Designing a minibinder for a DUF4258 domain-containing protein

The target is a DUF4258 domain-containing protein from Gammaproteobacteria: MHISKHAQVRMQQRAISTRTLNILNQYGRKVHDGHKGIIVFLDKKAKDRIRMDLPKQEYLKIERKLDVYCVESDGQIITVGHRYKPVHH

The starting design is a 90-residue minibinder: SEIEKLKEEAYKEYVKKIEKLGLSEDKLNKAKEMFKNMFNPGLLKEIGDGITELELSDEQIEIYLDAVDLVINVRIREPEIEEEEAKAAQ

The site on the target combines a helical face (H6, V9, R10, Q13 and R14), a stretch of strands (including R29, V31, I39, F41, Y69, V71, I78 and T79) and loops bearing D33, H35, R83 and Y84. The binder starts with its fourth helix lying along this surface, while its residues 41 to 44 sit near target D33. All structures and outcomes here are computed, not measured. Each candidate is made from the running best and compared with it, and every change is to the binder.

1. D69G removes a side chain from helix 4 that forms a salt bridge with target R10 and a hydrogen bond with target Y69. The change is expected to reduce affinity. Glycine only grazes target Y69, and binder L44 loses touch with target I78. The likely cost is the carboxylate, which served a charged and a polar partner at once, though glycine may also loosen the helix. The starting design remains the running best.

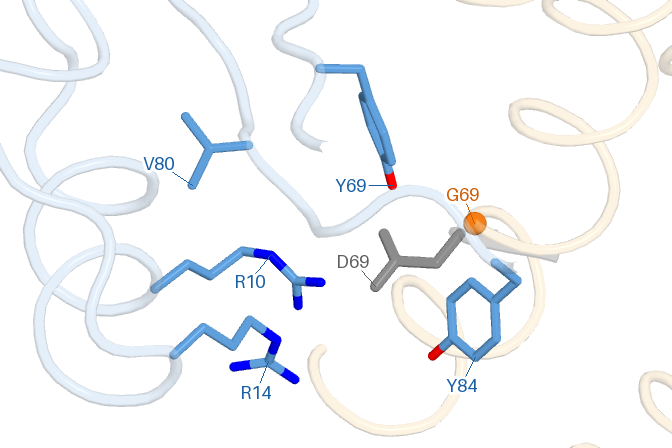
D69G near target R10, Y69 and Y84, with the old side chain in gray, the new one in orange and target residues in blue. Dashes in these pictures mark polar contacts in a single prediction; a bond that most other predictions lack is treated as absent in the text.

2. P41A/E62D/R77F alters a helix 2 proline resting on target G34, a helix 4 glutamate hydrogen-bonded to target H6, and a helix 4 arginine that brushes target R83. Together they are expected to reduce affinity greatly, and none is kept. The new contacts look attractive: D62 pairs with target R10 and R14, and F77 lies against target I39, F41, Y69 and R83. However, A41 hardly meets the target, and hydrogen bonds vanish from binder G42 to target D33 and from binder N73 to the target H82 backbone. These losses may outweigh the gains, but no single change can be blamed.

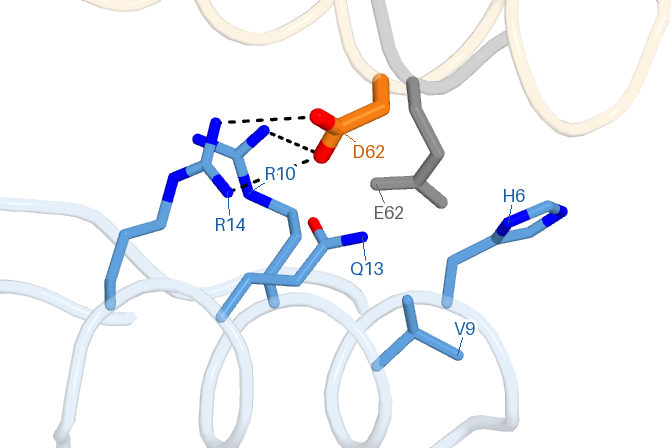
E62D beside target H6, R10 and R14.

3. R75L/P79A replaces two helix 4 residues with only glancing contacts, R75 near target H32, D33 and I39, and P79 near target R29 and V31. This pair is expected to enhance affinity and becomes the running best. L75 settles on target I39, and A79 makes a backbone hydrogen bond with target R29, although binder residues 41 to 43 give up some contacts. Leucine plausibly suits the hydrophobic strand surface, and removing proline may regularize the helix. Their separate contributions are unknown.

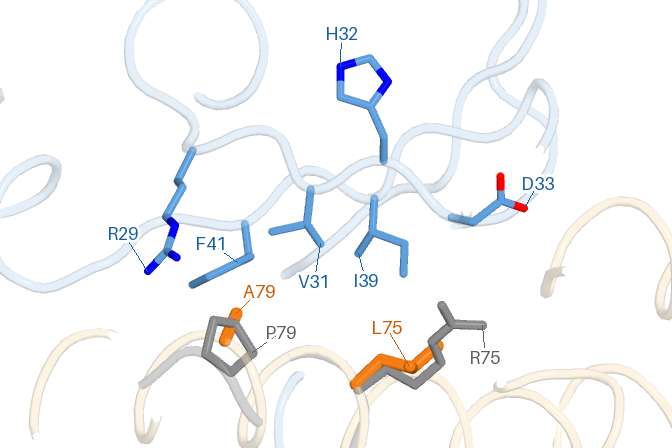
R75L and P79A opposite target R29, V31 and I39.

4. E80A shortens a helix 4 glutamate that leans on target F41 and forms a salt bridge with target R83. Here the change is expected to reduce affinity, so E80 stays. Alanine manages only a faint contact with target R29. Glutamate probably earns its place through both charge and length, since a methyl group can neither pair with the arginine nor cover the aromatic ring.

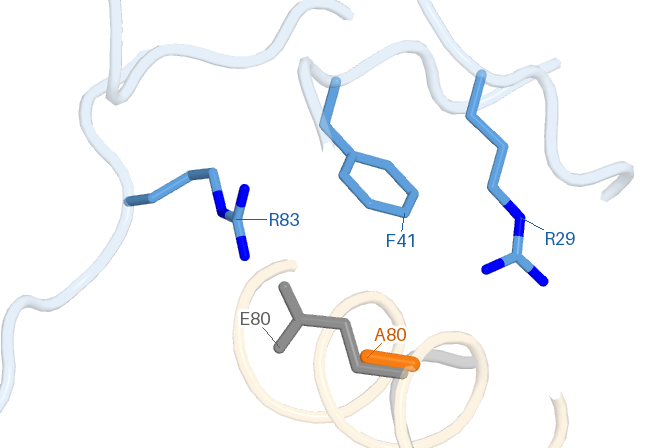
E80A with target R29, F41 and R83.

5. E62N puts a neutral amide in place of the glutamate, which now has a salt bridge to target R10 as well as its hydrogen bond to target H6. Affinity is expected to stay about the same, and the running best keeps E62. Asparagine hydrogen-bonds to target R10 and Q13. These bonds may compensate for those lost, suggesting that a negative charge is optional here.

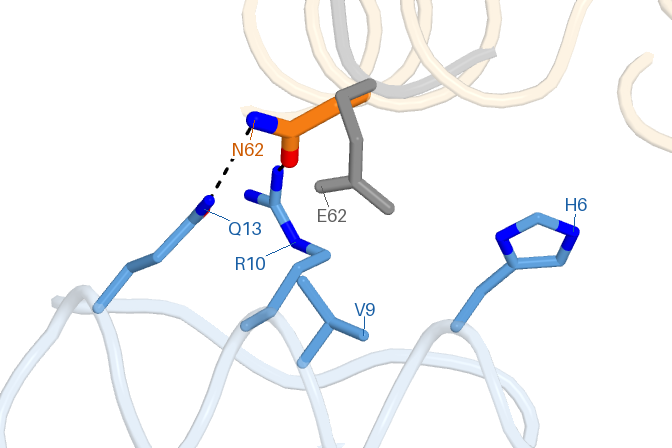
E62N among target H6, R10 and Q13.

6. D66F/L75K changes the helix 4 aspartate that forms salt bridges with target R10 and R14, along with the leucine on target I39. The combination is expected to reduce affinity sharply and is dropped. F66 scarcely reaches target R14, while K75 still lies on I39. The binder shifts, and its L43 and L44 lose their backbone hydrogen bonds to target D33. Leaving the arginines without this acidic partner is a likely cause, though lysine on a hydrophobic surface could contribute.

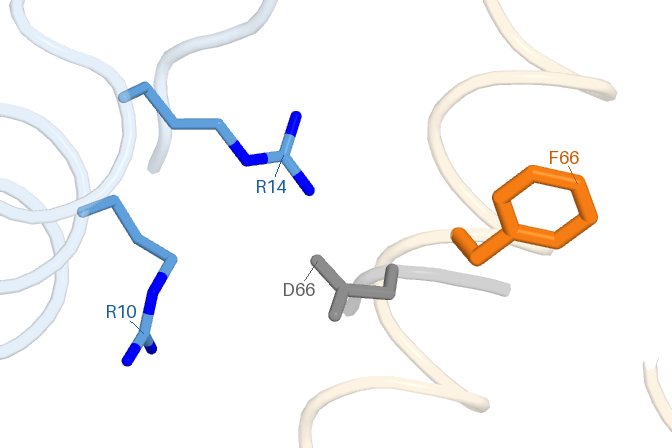
D66F facing target R10 and R14.

7. E62K/I76L reverses the charge next to target H6 and R10, and reshapes the helix 4 residue nestled among target I39, F41, Y69 and R83. This candidate is expected to reduce affinity greatly, and neither change is retained. L76 keeps the same neighbours, whereas K62 only skims target V9, R10 and Q13. Binder D58 also loses a salt bridge to target K5. A positive charge near the arginines is the more obvious suspect, but a poorer fit of leucine cannot be excluded.

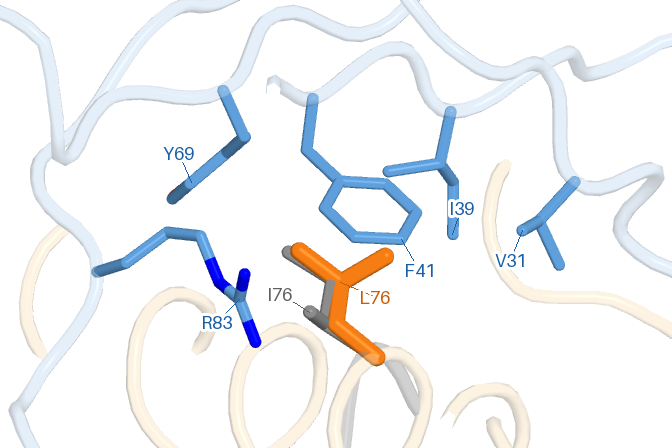
I76L amid target I39, F41, Y69 and R83.

8. P41N/I51Y/L65G involves three helices. P41 now only brushes target D33, G34 and H35, I51 in helix 3 has no lasting target contact, and L65 in helix 4 rests against target H6 and R10. The set is expected to enhance affinity, and all three changes enter the running best. Y51 lies against target H6 and T79 and hydrogen-bonds to T79, G65 makes a backbone hydrogen bond with target R10, and N41 stays peripheral, near target H35. Tyrosine's reach and hydroxyl seem to bring helix 3 into the interface, perhaps using room freed by glycine, but the credit belongs to the group.

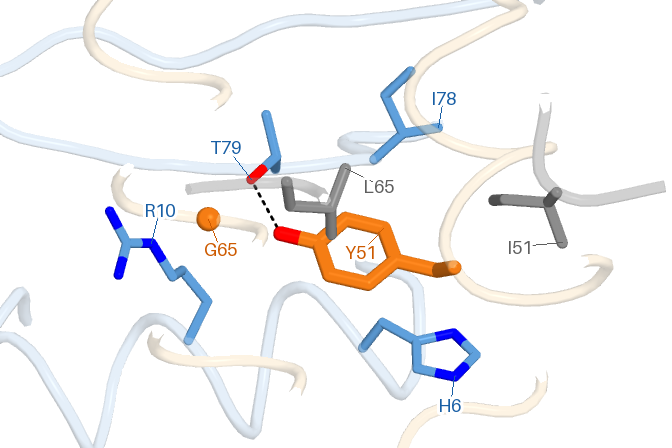
I51Y and L65G around target H6, R10 and T79.

9. L70K/R77Y/E83L alters three helix 4 residues: L70 sits on target Y84, R77 has no consistent partner, and E83 forms a salt bridge with target R29. The result is expected to reduce affinity by a wide margin, leaving the running best as it is. K70 makes a backbone hydrogen bond with target Y84, Y77 meets target K85 and P86, and L83 touches R29 without pairing with its charge. Binder G65 loses its bond to target R10. The added contacts apparently cannot replace the salt bridge and the leucine packing, though the changes are not separated.

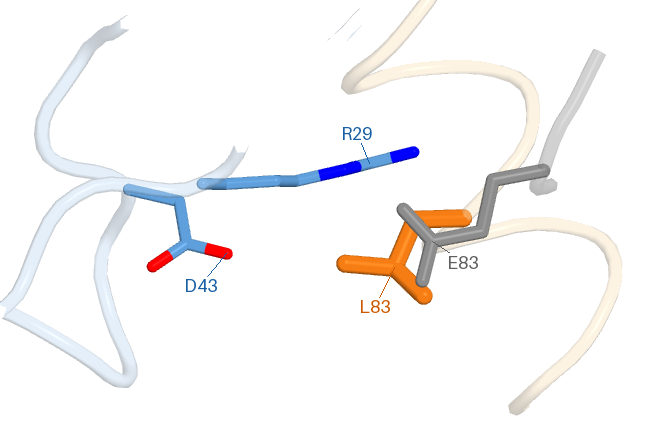
E83L near target R29 and D43.

10. D66Y acts alone on the aspartate paired with target R10 and R14. It is expected to reduce affinity severely, so D66 is kept. Tyrosine lies against R14, but the salt bridges are gone, and the contacts of binder L43 and L44 around target D33 rearrange. This isolates position 66 as a sensitive one and suggests that an aromatic ring is a poor substitute for a compact carboxylate beside these arginines.

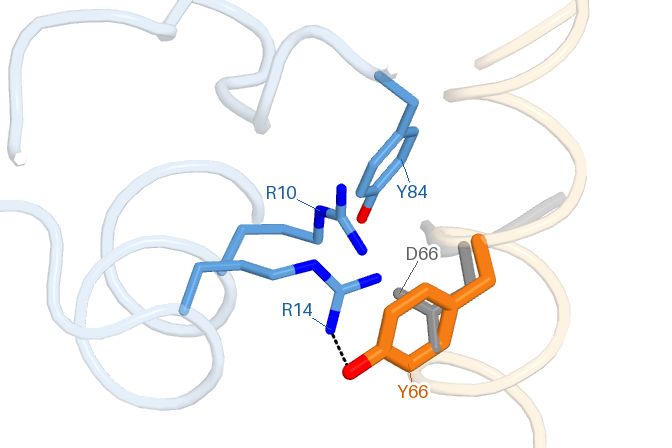
D66Y with target R10, R14 and Y84.

11. I61M/G65V/D66E changes the helix 4 face opposite the target helix. I61 contacts target H6 and V9, G65 bonds through its backbone to target R10, and D66 pairs with target R10 and R14. These changes are expected to reduce affinity greatly and are discarded. The binder moves, leaving M61 without a stable contact, V65 against H6 and R10, and E66 only just within reach of the arginines. Glutamate preserves the charge but not the salt bridges, so geometry probably matters, whether its own length or the neighbouring changes disturb the fit.

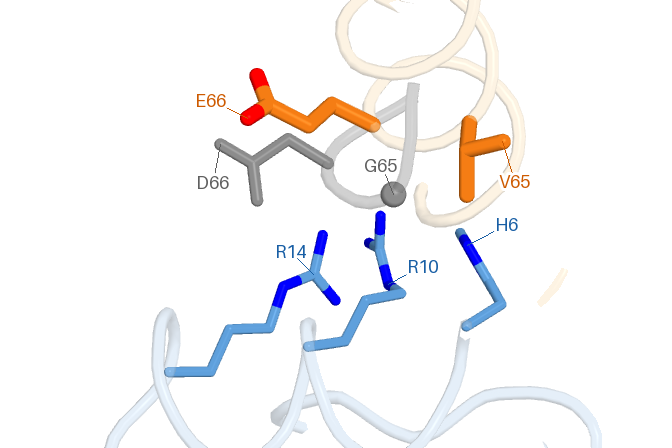
G65V and D66E opposite target H6, R10 and R14.

12. D58E/R77L/A79F spans helix 4. D58 makes a backbone hydrogen bond with target Q13, R77 has no steady partner, and A79 touches target V31 and bonds to target R29. Affinity is expected to be essentially unchanged, and the running best stands. E58 retains the Q13 bond and rests on target V9, L77 remains unengaged, and F79 spreads over target R29, V31 and F41 without the backbone bond. These positions seem tolerant, unless gains and losses cancel.

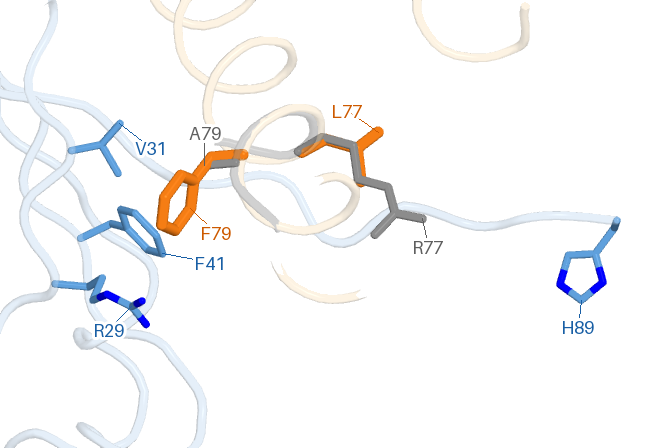
R77L and A79F with target R29, V31 and F41.

13. D69V/E83A removes two acids, D69 from its contacts with target R10 and Y69, and E83 from its salt bridge with target R29. The pair is expected to reduce affinity drastically and is not carried forward. The binder can no longer be placed on the target with confidence, so new contacts cannot be read. Losing charge pairs at separate parts of the site is a plausible explanation, consistent with candidate 1.

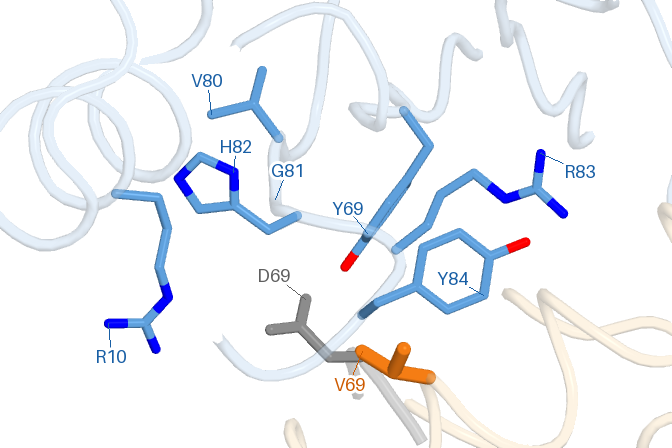
D69V near target R10, Y69 and H82.

14. N41G/G48K/Y51I changes N41, which grazes target H35, G48 in helix 3, which grazes target I78, and Y51, which engages target H6 and T79. This combination is expected to reduce affinity, so the running best holds. G41 remains marginal, K48 lies on I78, and I51 still touches H6 but loses T79. Binder L44 also loses its hold on target D33. The result fits a useful role for tyrosine at position 51, without isolating it.

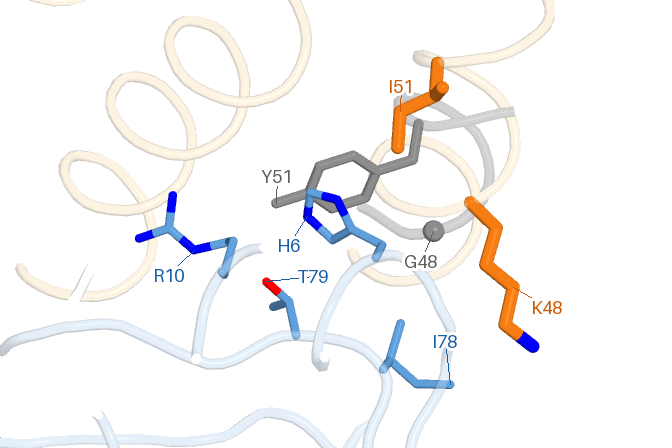
G48K and Y51I beside target H6, I78 and T79.

15. M34F replaces a helix 2 methionine that has no persistent contact with the target. The change is expected to enhance affinity and joins the running best. Phenylalanine has no such contact either, so the interface does not explain the gain. Firmer packing within the binder is one untested possibility.

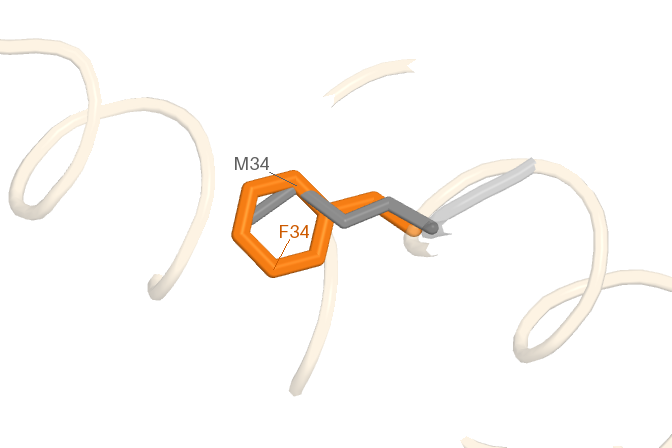
M34F, with no target residue close enough to be drawn.

16. I61S/D69G trims I61, which lies against target H6, V9 and R10, and D69, which engages target R10 and Y69. Together they are expected to reduce affinity greatly, and neither is kept. S61 just brushes R10, G69 has only faint contact with target Y69 and Y84, and binder Y51 parts from target T79. D69G alone was less damaging in candidate 1, which hints that I61 also matters, although the background has since changed.

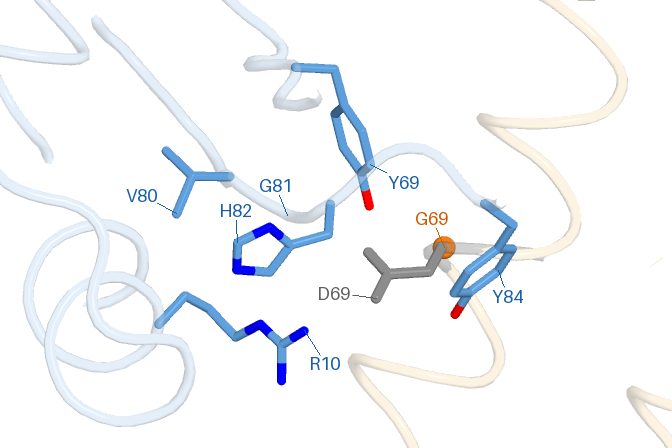
D69G with target R10, Y69 and Y84.

The best design overall is candidate 15, which carries M34F/P41N/I51Y/L65G/R75L/P79A and is expected to enhance affinity greatly over the start, with a confidently modelled interface: SEIEKLKEEAYKEYVKKIEKLGLSEDKLNKAKEFFKNMFNNGLLKEIGDGYTELELSDEQIEIYGDAVDLVINVLIREAEIEEEEAKAAQ

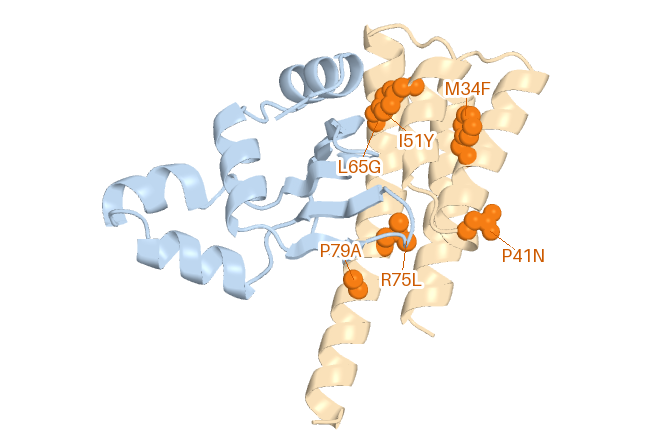
The final complex, with the target in pale blue, the binder in pale orange and side chains that differ from the start as orange spheres.

For this target, the predictions favor a long binder helix that presents acids to the target's arginines. Single changes support D66 opposite target R10 and R14, D69 opposite target R10 and Y69, and E80 opposite target R83. E83 opposite target R29 also appears useful, though it was changed only in combination. Position 62 accepts glutamate or a neutral amide.

Around these charges, the favored design places hydrophobic I72, L75 and I76 on the strand surface around target I39, L70 on target Y84, and I61 on target H6 and V9. Binder N73 bonds to the backbone of target H82 and Y84, while binder L44 bonds to target D33, though neither was varied. Tyrosine at 51, reaching target T79, and glycine at 65 are favored as part of a group, and phenylalanine at 34 helps for reasons the contacts do not reveal.

The predictions argue against aromatic residues at 66, stripping the acids at 69 or 80, and, less certainly, lysine at 62 or glutamate at 66. They also give little reward for extra hydrophobic contact that comes at the expense of a well-placed salt bridge.